Biochemist: The target is a chalcone isomerase domain-containing protein from Parahaliea, possibly one domain of it, and the binder is a 66-residue minibinder.

Target sequence: MNTSRSFFLRTCLLATALGAMCANGAAGATEDDLQPVGEARLQVLLWPVYQSRLFAPGGSYNPDARPLRFEITYLRDITADDLVDRTRTEWEHLSLKHPQQEQWLAQLQNLWPDVQEGDTLSLVLDETSSRFYFNNDLLGEMPDAAFGPQFLAIWLSPATSRPELREALLGIAGD

Starting binder, the first incumbent: SFLEFLKLNYKEYKKYVLPEEQEEFEEFFEKALKKLKNAGGMSSEEKMDYILDVIDKALNKFIGLN

Predicted starting complex, target first:
Amino acid sequence: MNTSRSFFLRTCLLATALGAMCANGAAGATEDDLQPVGEARLQVLLWPVYQSRLFAPGGSYNPDARPLRFEITYLRDITADDLVDRTRTEWEHLSLKHPQQEQWLAQLQNLWPDVQEGDTLSLVLDETSSRFYFNNDLLGEMPDAAFGPQFLAIWLSPATSRPELREALLGIAGD
Amino acid sequence: SFLEFLKLNYKEYKKYVLPEEQEEFEEFFEKALKKLKNAGGMSSEEKMDYILDVIDKALNKFIGLN
Repeated sequence: MNTSRSFFLRTCLLATALGAMCANGAAGATEDDLQPVGEARLQVLLWPVYQSRLFAPGGSYNPDARPLRFEITYLRDITADDLVDRTRTEWEHLSLKHPQQEQWLAQLQNLWPDVQEGDTLSLVLDETSSRFYFNNDLLGEMPDAAFGPQFLAIWLSPATSRPELREALLGIAGD
Repeated sequence: SFLEFLKLNYKEYKKYVLPEEQEEFEEFFEKALKKLKNAGGMSSEEKMDYILDVIDKALNKFIGLN
């Protein structure tokens, strides 16, 4: 409801690309070993909606590599109900039909808070599970290893509803 | 005009709406246009607030927030 909010958020867009430097090869790679792969911004006319970022070991996306981190910084207020409804709708668009997905949606409904402009919701994929964070605080774990890839497919599938955002997140410049 | 502004937003936002949701989105905006056309008792400020509320709801409901 506030056009001045949308206007201000445009000025916070600039991110400086950093040269990727791999940490020394310590065993037991952690989130500290993640490097930026790419970032994308969803904006409709003057209305920024969110900024997203993908992080992976070595700064290149490999769908099997872990850990993998995906961050969304929301640029507007959105209810948890709307976030879950959009997740369901985007999975339907992708024709994804995992037997557990209704249970996963119920878990997300219980886990996710309403978000306000400036809030960050992040997912970290490990080998066997994934975890959500809200503004640096652990929200909870999704213990099924299949959840993380299905959730990220919304942005990273070749069939994504937003192919320009996918290309930006994957670091595919000029293509 | 307020109607032209709302129609511009409809045209641009439609591009971001899933194909499966286009009919629902059109109905959402048709209702908003009709309400704005019949808003003889609303001030200019009230009309703009209504349009901004419509845009806010459309972004949340249709544009993909994950």

Structural biologist: Every structure and every binding call here is computed; nothing has been measured.

Biochemist: The first design makes three edits: aspartate in place of Tyr16, lysine in place of Glu20 and tyrosine in place of Ile63. In helix 1, Tyr16 touches the target's Leu42, Val44 and Arg162, and its backbone hydrogen-bonds to Arg162. Glu20, in helix 2, hydrogen-bonds to the target's His93, and Ile63, in helix 3, rests on Val44. Does this make the binder stick better?

Structural biologist: No, binding is predicted to be far worse, so the incumbent stays. Asp16 keeps only a marginal contact with Arg162. Lys20 pairs with the target's Glu92 instead, and Tyr63 reaches Val44 and Arg162. Losing the broad aromatic surface of Tyr16 may be part of the cost, but the three edits can't be separated.

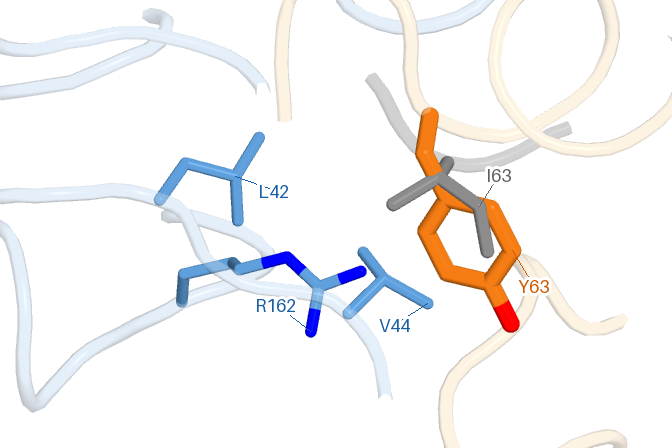
Close-up of tyrosine in place of Ile63 beside the target's Leu42, Val44 and Arg162, with the old side chain gray, the new one orange and the target's residues blue. Each close-up shows one of several predicted models, with close polar atoms joined by dashes; only those that persist from model to model count as bonds in the text.

Biochemist: Next, tryptophan in place of Leu18, tyrosine in place of Leu59 and valine in place of Leu65. Leu18, in the loop after helix 1, touches the target's Glu90 and His93. Leu59, in helix 3, lies against Val44, Trp47 and Arg76, and Leu65, near the C-terminus, against Arg86. How would you characterise the impact on the bound state?

Structural biologist: It is predicted to be strongly destabilised, and the incumbent stays. The model can't place this binder reliably, so there are no new contacts to read. All three edits change the size of a greasy side chain, which may upset the fit, but which one matters is open.

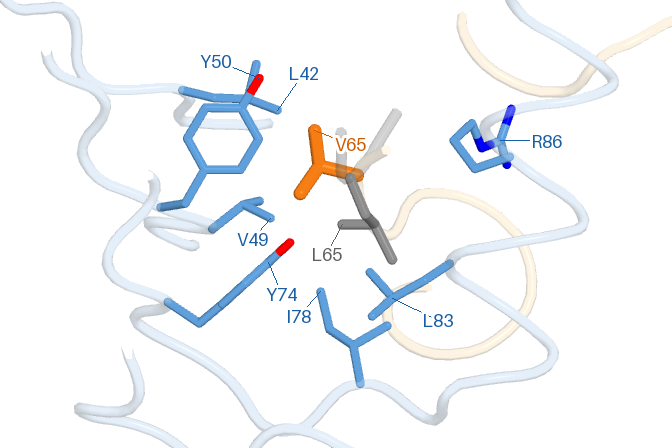
Close-up of valine in place of Leu65, with target residues including Tyr50, Leu83 and Arg86.

Biochemist: I'm worried the next design might wreck binding: asparagine in place of Tyr13, methionine in place of Leu18 and lysine in place of Leu52. Tyr13, in helix 1, touches the target's Val44, Leu45 and Trp47 and hydrogen-bonds to Trp47. Leu18 touches Glu90 and His93, and Leu52, in helix 3, touches Trp47. Should I be?

Structural biologist: No, it is predicted to leave binding about where it was, and the incumbent is kept. Asn13 holds only Val44, and Lys52 has no lasting contact. Met18 touches Thr89, His93 and Ser161, while the binder's Leu8 picks up Leu45. Methionine is greasy like leucine, which may help position 18 cope, though gains and losses could be cancelling.

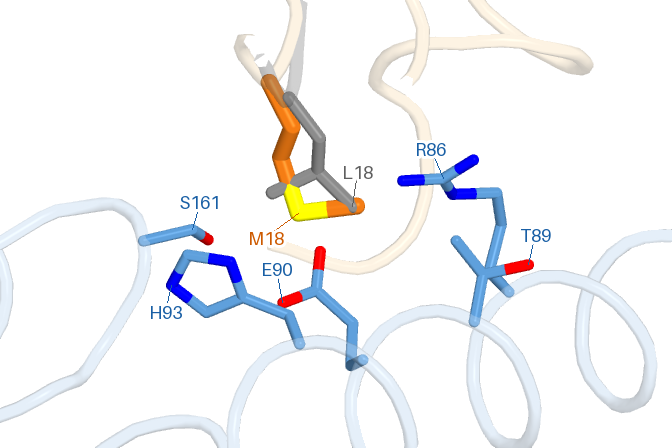
Close-up of methionine in place of Leu18, near the target's Arg86, Thr89, Glu90, His93 and Ser161.

Biochemist: Now a single edit, glutamine in place of Lys61. This helix 3 residue gives the target's Arg86 a hydrogen bond from its backbone. True or false: the binder no longer binds as well as the incumbent?

Structural biologist: False; it is predicted to bind about as well, which is no reason to replace the incumbent. Gln61 makes the same backbone hydrogen bond to Arg86. Since the side chain takes no part in that contact, its loss of charge probably matters little.

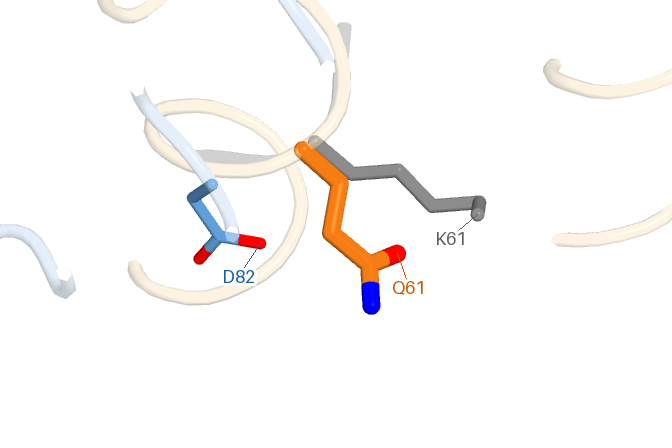
Close-up of glutamine in place of Lys61, with the target's Asp82.

Biochemist: One residue along, aspartate in place of Phe62. Phe62 also meets the target's Arg86 through a backbone hydrogen bond. Verdict?

Structural biologist: Detrimental, by a wide margin in the predictions, so the incumbent stands. The binder no longer settles in a dependable position. The contacts don't explain this, because the phenylalanine ring has no listed contact with the target. Perhaps the binder itself needs a large greasy group there, which a small charged one can't replace.

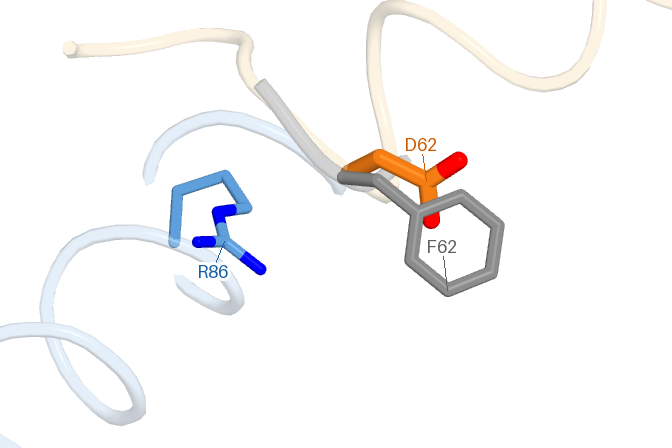
Close-up of aspartate in place of Phe62, with the target's Arg86.

Biochemist: Back to the loop after helix 1, with aspartate in place of Leu18 as the only edit. The leucine touches the target's Glu90 and His93. Predict the outcome for complex formation.

Structural biologist: It is predicted to be strongly disfavoured, and the incumbent remains. Again the modelled pose can't be trusted. A likely reason is charge: aspartate gives up leucine's greasy contact and brings a negative group close to Glu90, which is negative too.

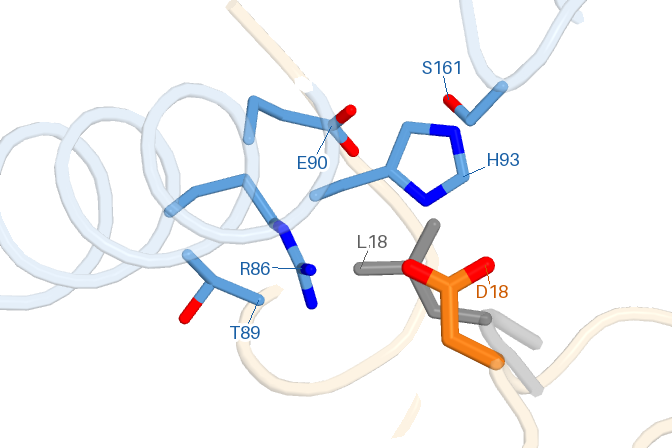
Close-up of aspartate in place of Leu18, near the target's Arg86, Thr89, Glu90, His93 and Ser161.

Biochemist: At the C-terminus, I'm worried that glycine in place of Asn66 might wreck binding. Asn66 touches the target's Ile154. Should I be?

Structural biologist: No, it is predicted to enhance binding, and this design becomes the incumbent. Gly66 now hydrogen-bonds to Arg162 through its backbone, and the binder's Gly64 does the same to Tyr74. Leu65 gains Leu83 and Trp112, while Tyr16 loses its side-chain contact with Arg162. Having no side chain at 66 may let the tail sit closer.

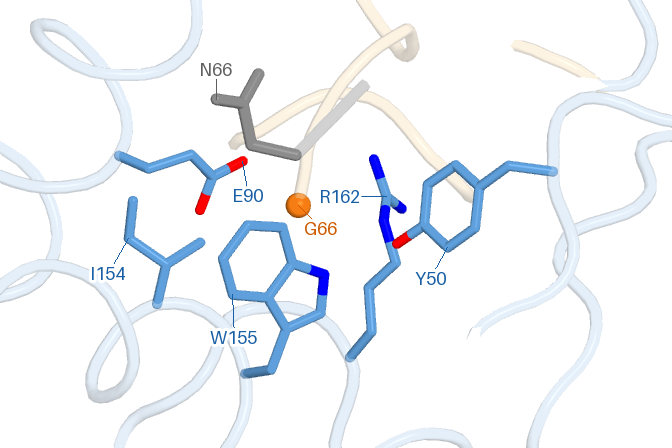
Glycine in place of Asn66, with the old binder laid onto the new pose and target residues including Ile154, Trp155 and Arg162.

Biochemist: On that new incumbent, take alanine in place of Leu65. The leucine now touches the target's Leu83, Arg86, Trp112, Ile154 and Trp155. Does alanine make the binder stick better?

Structural biologist: No, binding is predicted to be worse, so the incumbent is unchanged. Ala65 touches only Tyr50. Hydrogen bonds from Tyr16 to the backbone of Gln43, and from the backbones of Phe62 and Gly64 to Arg86 and Tyr74, also go, while Gly66 gains one to Thr87. Alanine is probably too small to fill leucine's place.

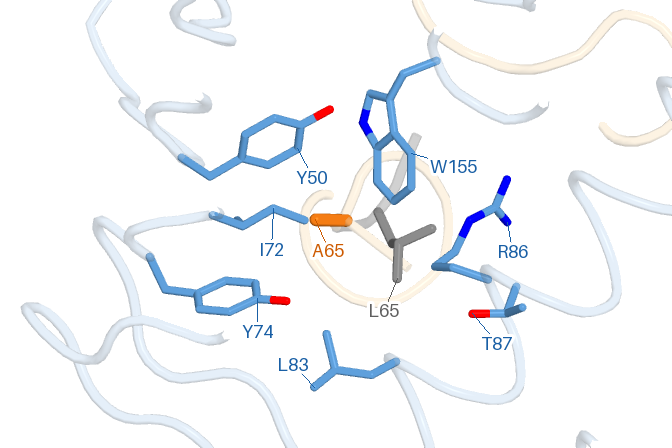
Close-up of alanine in place of Leu65, with target residues including Tyr50, Leu83, Arg86 and Trp155.

Biochemist: Away from the target, serine in place of Ala39, in the loop between helices 2 and 3. The alanine has no steady contact with the target. How would you characterise the impact on the bound state?

Structural biologist: Essentially unaltered, by prediction, and the incumbent carries on. Ser39 doesn't meet the target either. A small polar side chain replaces a small greasy one away from the interface, so little change is unsurprising.

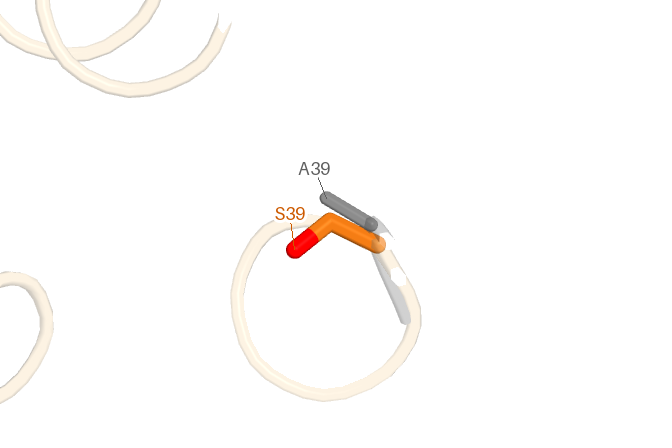
Close-up of serine in place of Ala39, where no target residue is close enough to be drawn.

Biochemist: The same Ala39 edit returns with two others: leucine in place of Phe25 and tyrosine in place of Leu33, both in helix 2. None of the three original residues has a steady contact with the target. Verdict?

Structural biologist: Beneficial, according to the predictions, so this design takes over as incumbent. The new residues don't touch the target either, so the contacts don't explain the gain. Serine at 39 made little difference alone, which points towards the two helix 2 edits, but neither was tried singly and a joint effect is possible.

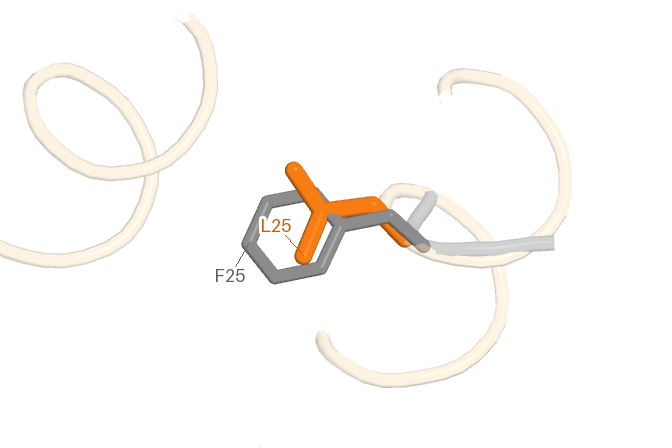
Close-up of leucine in place of Phe25, where no target residue is close enough to be drawn.

Biochemist: Now tryptophan in place of Leu59, the helix 3 residue against the target's Val44, Trp47 and Arg76. True or false: the binder no longer binds as well as the incumbent?

Structural biologist: True; it is predicted to bind far less well, and the incumbent holds. Trp59 touches Val49 and Arg76 but gives up Val44 and Trp47. The binder's Asn60 loses its hydrogen bond to Arg76, and Leu18 and Glu21 both lose Thr89. Tryptophan is greasy too, so its bulk is the likelier problem.

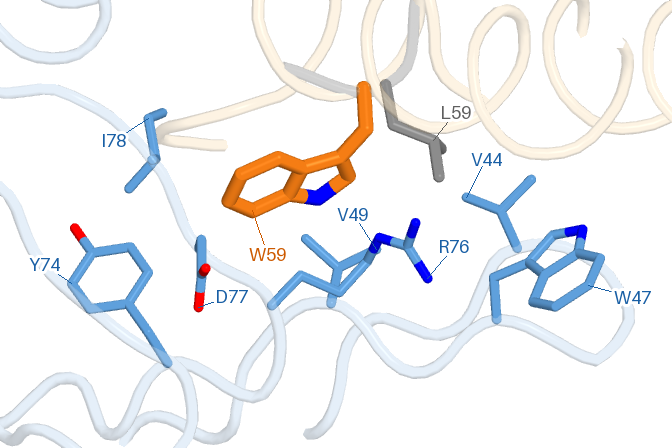
Close-up of tryptophan in place of Leu59, with target residues including Val44, Trp47, Val49 and Arg76.

Biochemist: At the last position, alanine in place of Gly66, whose backbone hydrogen-bonds to the target's Arg162. Predict the outcome for complex formation.

Structural biologist: It is predicted to be disfavoured, so glycine stays in the incumbent. Ala66 swaps the Arg162 bond for a backbone hydrogen bond to Tyr74, and touches Leu83, Trp112 and Phe151. Tyr13 gains a hydrogen bond to Trp47, but Leu65 loses Leu83, Glu21 loses Thr89 and Ile63 loses Leu42. Even a small side chain may take up room that Leu65 uses.

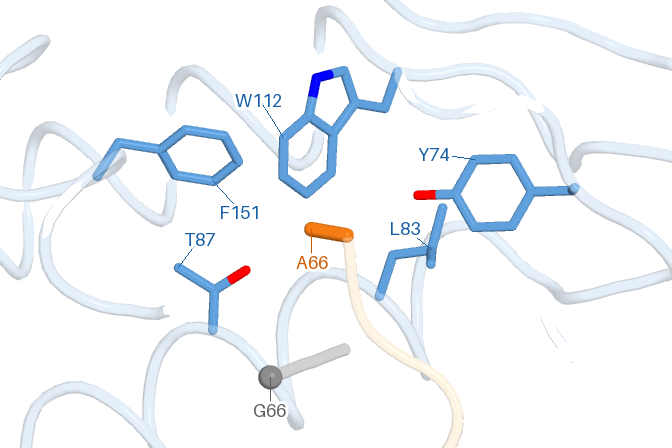
Alanine in place of Gly66, with the old binder laid onto the new pose and the target's Tyr74, Leu83, Thr87, Trp112 and Phe151.

Biochemist: I'm worried about glycine in place of Glu21. This helix 2 residue forms a salt bridge with the target's Arg86 and touches Thr89. Should I be?

Structural biologist: Yes, binding is predicted to worsen greatly, and the incumbent keeps its glutamate. No dependable pose remains. Glycine has no charge to offer Arg86, so losing the salt bridge is a reasonable explanation.

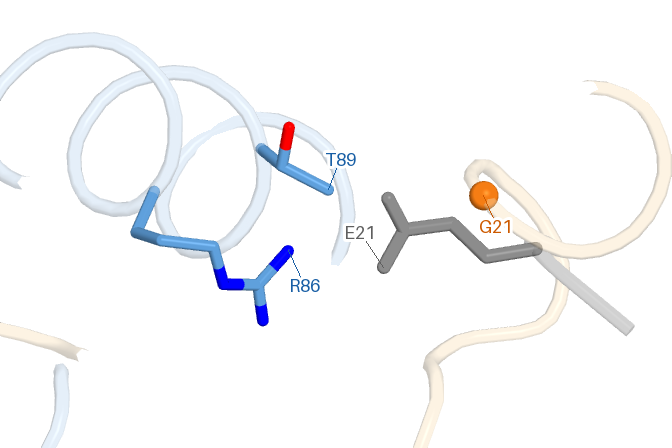
Close-up of glycine in place of Glu21, with the target's Arg86 and Thr89.

Biochemist: Position 59 again, with glutamine in place of the leucine that touches the target's Val44, Trp47 and Arg76. Does that make the binder stick better?

Structural biologist: No, binding is predicted to be far worse, and the incumbent stays. Gln59 hydrogen-bonds to Arg76 but no longer touches Val44 or Trp47. Elsewhere, Asn60 loses its bond to the backbone of Asp77, and Leu65 trades Trp112 for Thr87 and a backbone hydrogen bond to Tyr50. A polar side chain probably suits the greasy Val44 and Trp47 poorly.

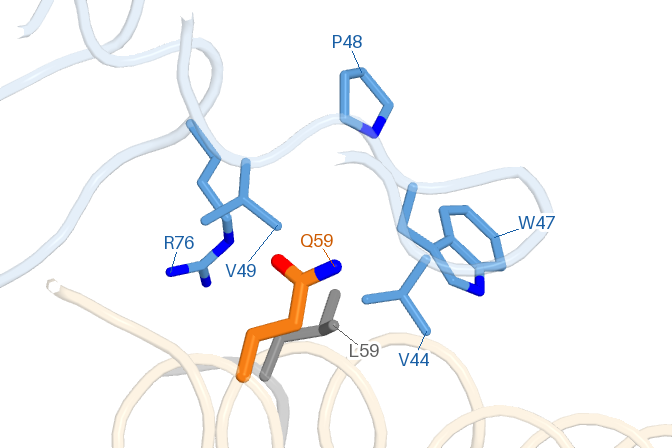
Close-up of glutamine in place of Leu59, with target residues including Val44, Trp47, Val49 and Arg76.

Biochemist: In helix 1, phenylalanine in place of Tyr13. In the incumbent, Tyr13 touches the target's Val44 and Trp47 without a hydrogen bond to either. True or false: the binder no longer binds as well as the incumbent?

Structural biologist: False; it is predicted to bind better, and it becomes the incumbent. Phe13 touches the same two residues. The edit removes only a hydroxyl that had no partner on the target, and a purely greasy ring probably suits Val44 and Trp47 better.

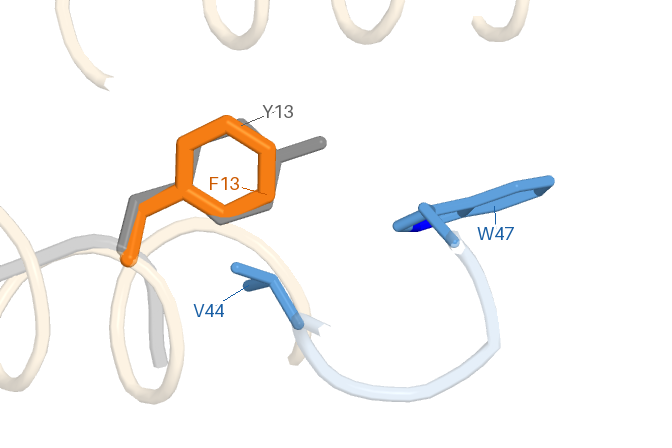
Close-up of phenylalanine in place of Tyr13, with the target's Val44 and Trp47.

Biochemist: Then lysine in place of Leu59, with the leucine still against the target's Val44, Trp47 and Arg76. Verdict?

Structural biologist: Detrimental, and predicted to be so by a large margin; the incumbent stands. The pose is no longer dependable. Lysine puts a positive charge where leucine met greasy residues and the positively charged Arg76, a likely mismatch.

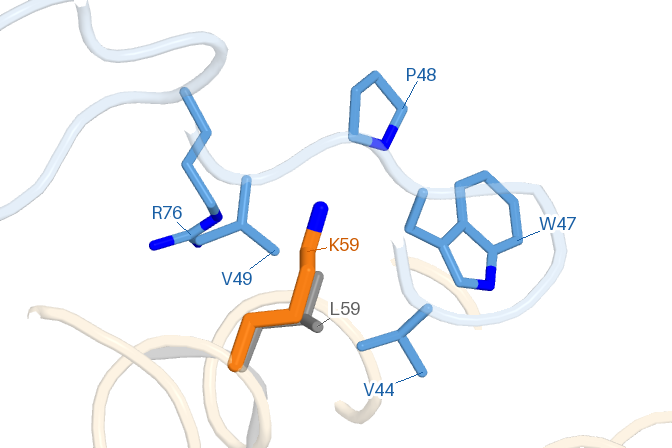
Close-up of lysine in place of Leu59, with target residues including Val44, Trp47, Val49 and Arg76.

Biochemist: So which design is best overall?

Structural biologist: The one with phenylalanine in place of Tyr13, leucine in place of Phe25, tyrosine in place of Leu33, serine in place of Ala39 and glycine in place of Asn66. It is predicted to bind far better than the starting binder.

Final binder: SFLEFLKLNYKEFKKYVLPEEQEELEEFFEKAYKKLKNSGGMSSEEKMDYILDVIDKALNKFIGLG

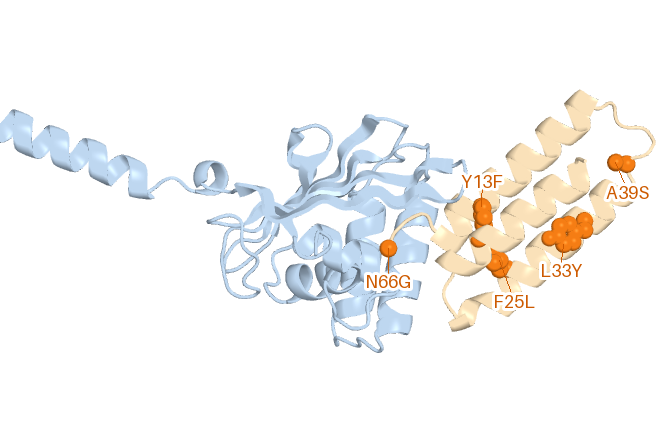
The whole final complex, with the target pale blue, the binder pale orange and the side chains that differ from the start as orange spheres.

Biochemist: What does this target want from a binder?

Structural biologist: The predictions favor a greasy side chain of the right size at 59, against the target's Val44, Trp47 and Arg76. Leucine beats tryptophan, glutamine and lysine there, each tried alone. Phenylalanine is favored over tyrosine at 13, against the same valine and tryptophan.

At 21, keep glutamate for Arg86; glycine is the only replacement tried. At 65, keep leucine, which reaches Leu83, Arg86, Trp112, Ile154 and Trp155, since alanine does worse. At 66, glycine is favored over both asparagine and alanine.

Avoid aspartate at 18, beside Glu90 and His93, and at 62, where the reason is less clear. Methionine at 18 got by only in company with other edits. Position 61 accepts glutamine, as its contact comes from the backbone.

Some questions stay open. Tyr16, Glu20 and Ile63 were changed only together, so their separate worth is unknown. The gain that came with the helix 2 edits is a reminder that residues away from the target can matter too, even when the contacts don't show why.